# Nanobody Mutations Against a Four-Helix-Bundle Protein

The target is a PA2169 family four-helix-bundle protein from Flavobacterium sp.

Target sequence: MDIEKTIEAFNSLIVINNDRIEGYKTAEAEAKETDLKMLFSDFMETSVQNRKELVAEVKRLDGTPDEGTRVTGKFFRVWMDVKASFTGNDRKAILESCEYGENVILDNYKNILIQDHQDTNSVEQDLLNKQYALLKVDHDKVKQLIEAIEHEKRLTE

Starting nanobody, numbered sequentially along the chain: EVQLVESGGGVVQPGGSLRLSCAASGFDLSLYSMSWVRQAPGKGPEWVSRINRNGDSTYYADSVKGRFTISRDNSKNTLYLQMNSLRPEDTALYYCARWVPFEVPIDSSSQGTLVTVSS

In silico complex, binder last:
């Protein structure tokens, strides 16, 4: 991937991480359960650190980091669904909306990693693989919580 | 093989201090928020403290707040618990675990380190 395409790809990830930060900041503030607040704070922190690293790399490549707002309607709709789930005060519904959003950001990282496979030892690829691994842990935690709720419901039904 | 090895326990008088360590091997500790958990004799596990991935967000059970400090050194793949102003009710087996919301985490990879506070 040439330098200009690398800057463009990294800027797209900066914007998605910005959207994730703002989404989980609001979700943390709205959550009533302490453990949900902790979980959403963790997810926000993942994206704060990811954005910081992406911004530093864009600057190193003599690009201009994108501090923009939402660039995809798909991620905006995910956040609207998460926000609506708090109206029902339903932990499972909130987590299911979050899992959908987590899949969106994971897919964006995966697509860039697949298209950037021309340099298997690049610093950029190592950075994106690390960030993907952190997001995957966040996603897997949401999946595990949903499954635990489903398992508990089966035992009471 | 994934392992969590606790150390630093021992016998101490009330008001004393201990520093526990938890060394991780077989996985990258920096990917996880971590907890300290304790189990007093004849009781169930009790969550003590939590720290996020980079160490800048910490939480404590009310019973230890102000006396215990959780920290981590990701370059050494190690988690710590500084325990000050120890009380007899702090006597327990202490172990570390990867943090899990809503439940007291139990990590089968850890054996714990015993802390005894007695006069």

All structures here are computed models of the complex, and every binding outcome is a prediction drawn from them, not a measurement.

## 1. D107E

Does one extra methylene matter when D107E lengthens an acidic side chain in the binder's CDR3 loop? The candidate scores above the starting design and becomes the incumbent, the design on which the next mutation is built. Neither Asp107 nor Glu107 makes steady contact with the target, so the contacts leave the gain unexplained.

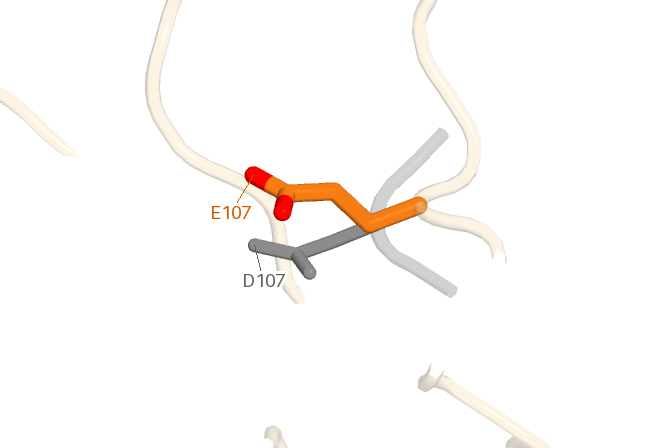
D107E, with the old side chain gray and the new one orange; target residues, blue in close-ups, are too distant to appear here. These views use one predicted model apiece and draw its polar contacts as dashes; the description keeps to bonds found in a majority of the models.

## 2. D56S

What happens when D56S removes a negative charge from CDR2? It scores about level with the incumbent and is not kept. Binder Asp56 lies near the similarly charged target Glu45, which serine only grazes. Relieving that repulsion sounds helpful, but it apparently costs little to begin with.

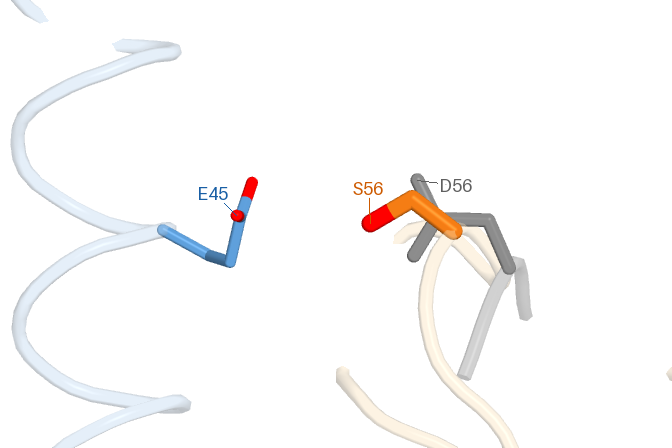
D56S beside target Glu45.

## 3. P101G/F102Y

How does CDR3 respond to P101G/F102Y, which loosens the backbone and adds a hydroxyl? This candidate scores far below the incumbent and cannot be placed reliably on the target. In the incumbent, Pro101 rests against target Leu39, Lys141 and Leu145, while Phe102 meets target Glu33, Asp35, Leu36 and Arg91. Either mutation could disturb this patch, and the pair cannot tell us which does.

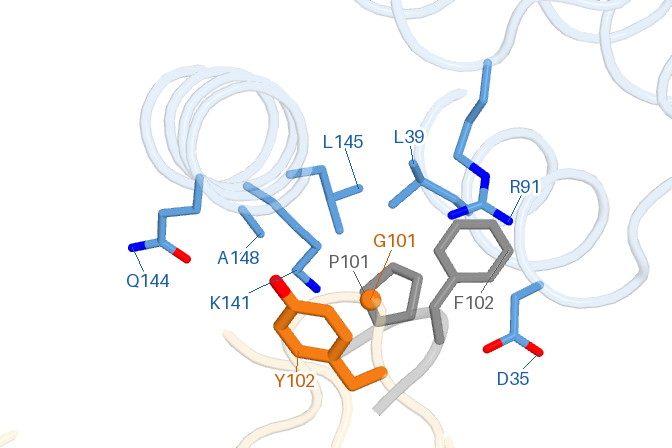
P101G/F102Y overlaid on the earlier pose, with target residues including Asp35, Leu39, Arg91 and Leu145.

## 4. L31M/N54S

What about L31M/N54S, with a flexible hydrophobic residue in CDR1 and a smaller polar one in CDR2? The pair scores above the incumbent, and both mutations are carried forward. Leu31 lay against target Leu134 and Val137, whereas Met31 covers Ala133 and Leu134. Binder Ser54 hydrogen-bonds to target Glu45, where Asn54 had no steady contact in the incumbent, though binder Arg53 loses its hold on Leu134. Neither mutation can take the credit alone.

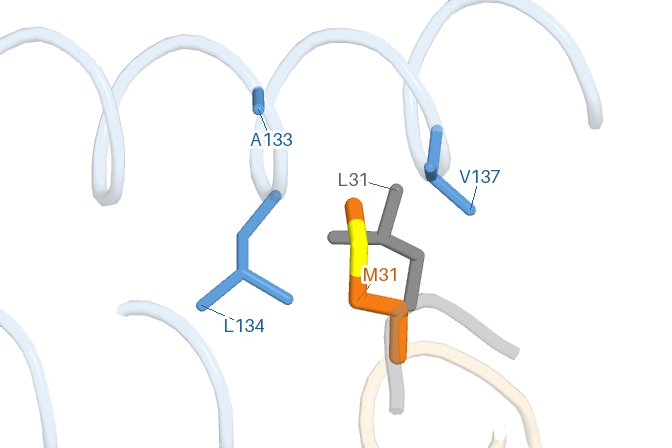
L31M against target Ala133, Leu134 and Val137.

## 5. M31Y/F102H

Suppose M31Y/F102H puts polar rings into CDR1 and CDR3: where does that land? It scores far below the incumbent. Binder Tyr31 keeps target Leu134 but loses Ala133. Binder His102 touches only target Leu145, giving up phenylalanine's packing and its backbone hydrogen bond to target Asp35. That broader loss is a plausible cause, although the two mutations are not separated.

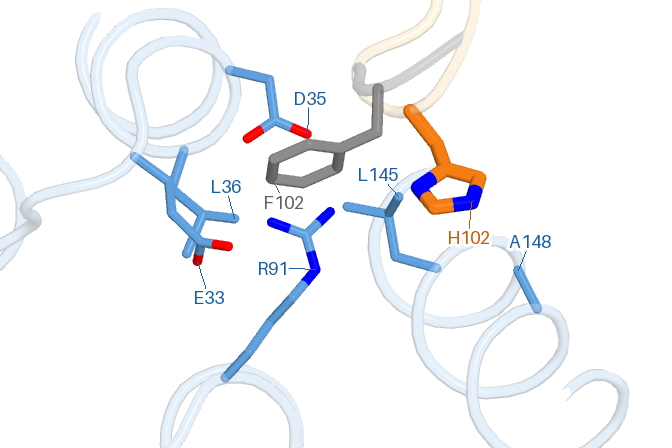
F102H among target residues including Glu33, Asp35, Leu36, Arg91 and Leu145.

## 6. S33V

What does S33V do by trading a small polar CDR1 residue for a branched hydrophobic one? The candidate scores far below the incumbent, with no dependable binding geometry. Binder Ser33 hydrogen-bonds to target Asp42. Valine cannot make that bond, and would probably press nonpolar bulk against the carboxylate.

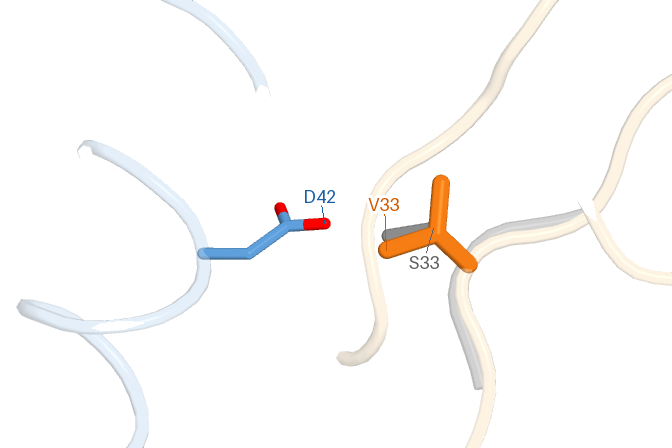
S33V overlaid on the earlier pose, beside target Asp42.

## 7. S33T

Is the answer different for S33T, which retains a hydroxyl? No, it too scores far below the incumbent, and its placement is uncertain. Threonine could in principle bond to target Asp42, so a hydroxyl alone is not enough. Valine and threonine both branch close to the backbone, suggesting that this site needs serine's small size.

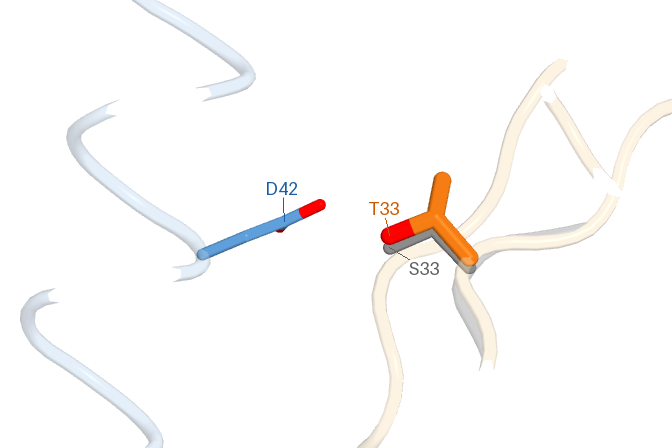
S33T overlaid on the earlier pose, beside target Asp42.

## 8. Y59Q

On the strand leaving the CDR2 loop, how does Y59Q fare in swapping a ring for an amide? It scores above the incumbent and takes its place. Both Tyr59 and Gln59 lie against target Met38, so the contacts offer no clear explanation. Perhaps the slimmer glutamine fits beside the methionine more easily.

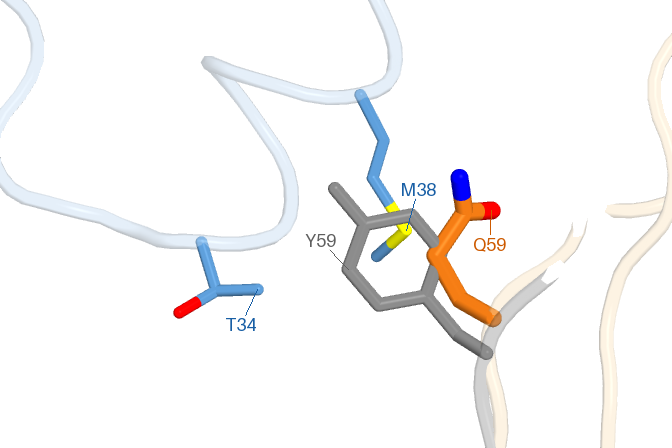
Y59Q near target Thr34 and Met38.

## 9. D56S

Does D56S behave differently now that the binder carries Ser54 and Gln59 nearby? Again it scores about even with the incumbent, and Asp56 stays. This time serine replaces the like-charge encounter with a hydrogen bond to target Glu45. Such a bond may gain little because water can satisfy the same groups.

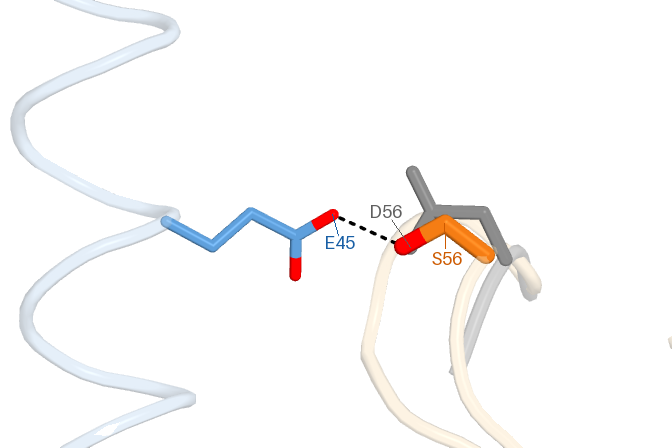
D56S in the updated binder, beside target Glu45.

## 10. M31I

Are two hydrophobic residues interchangeable in CDR1, as in M31I? Isoleucine scores below the incumbent. Binder Met31 now spans target Ala133, Leu134 and Val137, while Ile31 reaches only the latter two. An unbranched, flexible chain seems to follow this helix surface better.

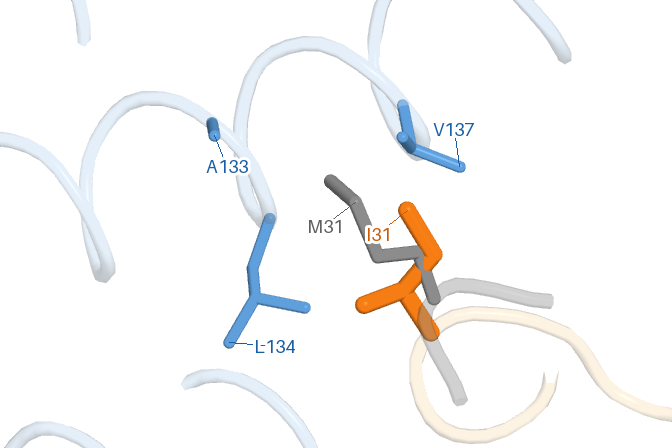
M31I against target Ala133, Leu134 and Val137.

## 11. Y32I/N52Y

What if Y32I/N52Y takes a ring out of CDR1 and puts one into CDR2? The result scores far below the incumbent, and no trustworthy complex emerges. Binder Tyr32 had leaned on target Val137, while Asn52 only brushed target Asp42 and Glu45. Lost packing, crowding near those acids, or both could be responsible.

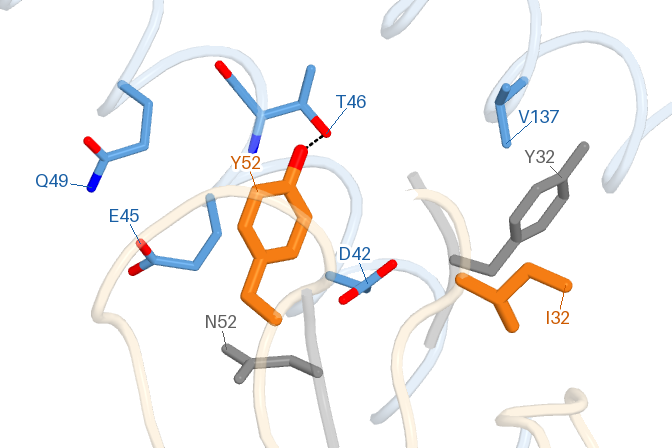
Y32I/N52Y with target Asp42, Glu45, Thr46, Gln49 and Val137.

## 12. Q59Y/P101G

Where does Q59Y/P101G fall, restoring the binder's earlier tyrosine while making CDR3 more flexible? It scores below the incumbent. Tyr59 contacts target Thr34 as well as Met38, but Gly101 merely skims target Asp35, where proline also engaged Leu39, Lys141 and Leu145. Next door, binder Phe102 loses target Glu33, Leu36 and the backbone bond to Asp35. Both mutations may contribute, since tyrosine has already trailed glutamine at position 59.

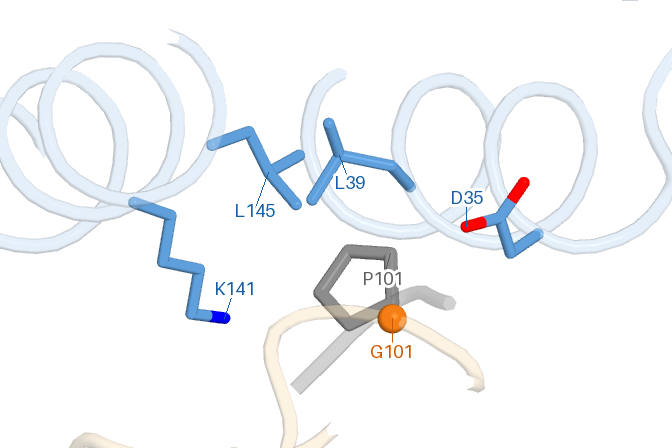
P101G from the paired mutation, with target Asp35, Leu39, Lys141 and Leu145.

## 13. P101G

And what does P101G do by itself? It also scores below the incumbent, with the same losses at binder positions 101 and 102. In both candidates, binder Val100 picks up target Leu145 and Phe102 picks up target Thr34, while binder Arg53 approaches the similarly charged target Lys141. Proline therefore appears to supply packing of its own and to hold its neighbor in position.

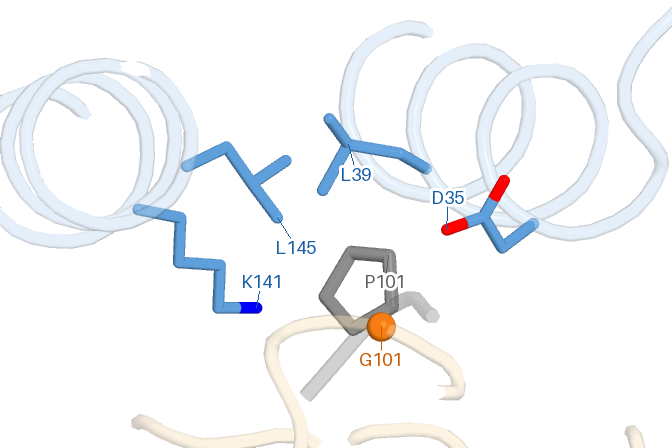
P101G alone, with target Asp35, Leu39, Lys141 and Leu145.

## 14. E103I

Further along CDR3, what follows when E103I makes a charged position hydrophobic? The candidate scores far below the incumbent and finds no convincing arrangement on the target. Binder Glu103 hardly reaches target Ala148, so direct contacts do not explain the drop. The glutamate may instead support the loop's shape or favor its exposure to water.

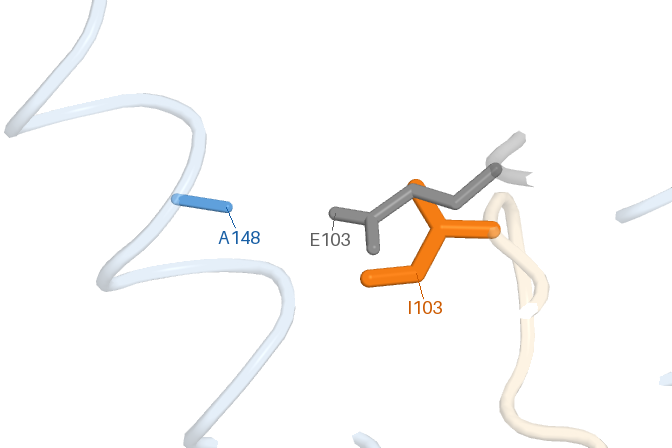
E103I overlaid on the earlier pose, near target Ala148.

## 15. R50T

At the base of CDR2, how does the binder take R50T, a change to a short, neutral residue? It scores far below the incumbent, leaving the binding mode unresolved. Binder Arg50 lies along target Met38 and forms a salt bridge with target Asp42. Threonine lacks the charge and probably the reach to do those jobs.

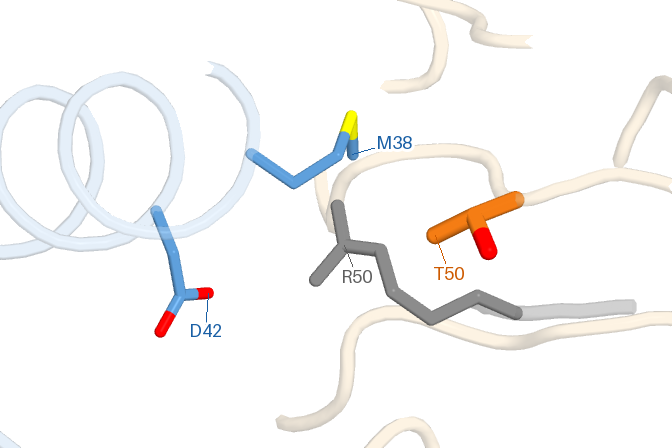
R50T overlaid on the earlier pose, with target Met38 and Asp42.

## 16. R50F

How does a large neutral residue compare, as in R50F? This one scores below the incumbent, though less severely than threonine. Phe50 keeps target Met38 but loses the salt bridge, and the binder shifts. Its Trp47 gains target Thr34 and Met38, and its Asn52 bonds to target Ser41, while its Met31 and Tyr32 lose packing. Bulk seems to replace only part of what arginine provides.

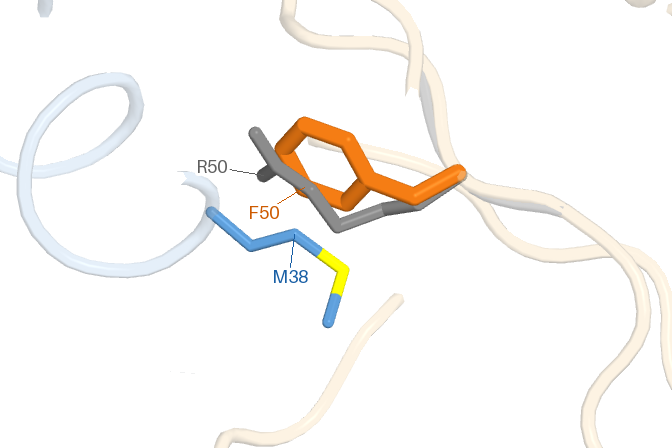
R50F beside target Met38, with the old binder overlaid on the new pose.

## 17. F102Y

What does F102Y do alone, adding a hydroxyl to the CDR3 ring? It scores about the same as the incumbent, so Phe102 remains. Tyr102 preserves packing with target Glu33, Asp35 and Arg91 and the backbone bond to Asp35. It adds a hydrogen bond to Glu33 and exchanges target Leu36 for Leu145, apparently an even trade. The large drop with P101G/F102Y thus probably depends on losing proline.

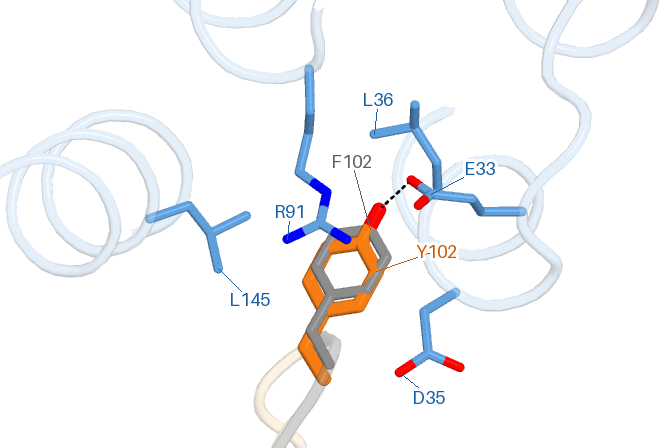
F102Y among target Glu33, Asp35, Leu36, Arg91 and Leu145.

## 18. P101G/F102E

What comes of P101G/F102E, pairing glycine with an acid in CDR3? The pair scores far below the incumbent, with no reliable docked position. Glycine alone costs less, so glutamate likely adds to the damage. It removes the ring and would bring negative charge toward target Glu33 and Asp35.

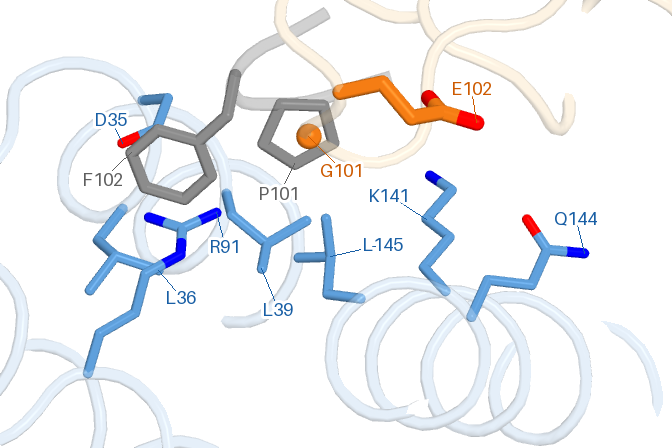
P101G/F102E overlaid on the earlier pose, with target residues including Asp35, Leu36, Arg91 and Lys141.

## What the target wants

The best design carries L31M/N54S/Y59Q/D107E and scores far above the start, with a confidently predicted interface.

Its sequence: EVQLVESGGGVVQPGGSLRLSCAASGFDLSMYSMSWVRQAPGKGPEWVSRINRSGDSTQYADSVKGRFTISRDNSKNTLYLQMNSLRPEDTALYYCARWVPFEVPIESSSQGTLVTVSS

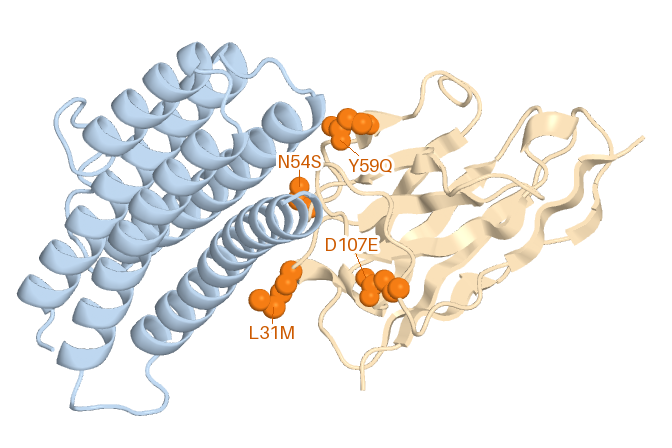
The whole final complex, with the target pale blue, the binder pale orange and side chains that differ from the start as orange spheres.

The predictions favor a binder that meets target Asp42 with a small hydrogen-bonding Ser33 and a long, positive Arg50. Binder Arg53 adds a salt bridge to target Asp138 and hydrogen bonds to Thr46 and the Leu134 backbone. In CDR3, they favor Trp99 against target Met38 and Leu39, a rigid Pro101 against Leu39, Lys141 and Leu145, and phenylalanine or tyrosine at 102 beside target Glu33, Asp35 and Arg91.

Around these, binder Met31 and Tyr32 cover the target's hydrophobic patch at Ala133, Leu134 and Val137, and Gln59 suits target Met38. Binder Ser54 and Glu107 belong to the best design, though neither holds a steady contact there.

For predicted binding, avoid branching at binder position 33, glycine at 101, and the loss of Arg50 or Glu103. Removing the charge at 56 with serine brings no evident benefit.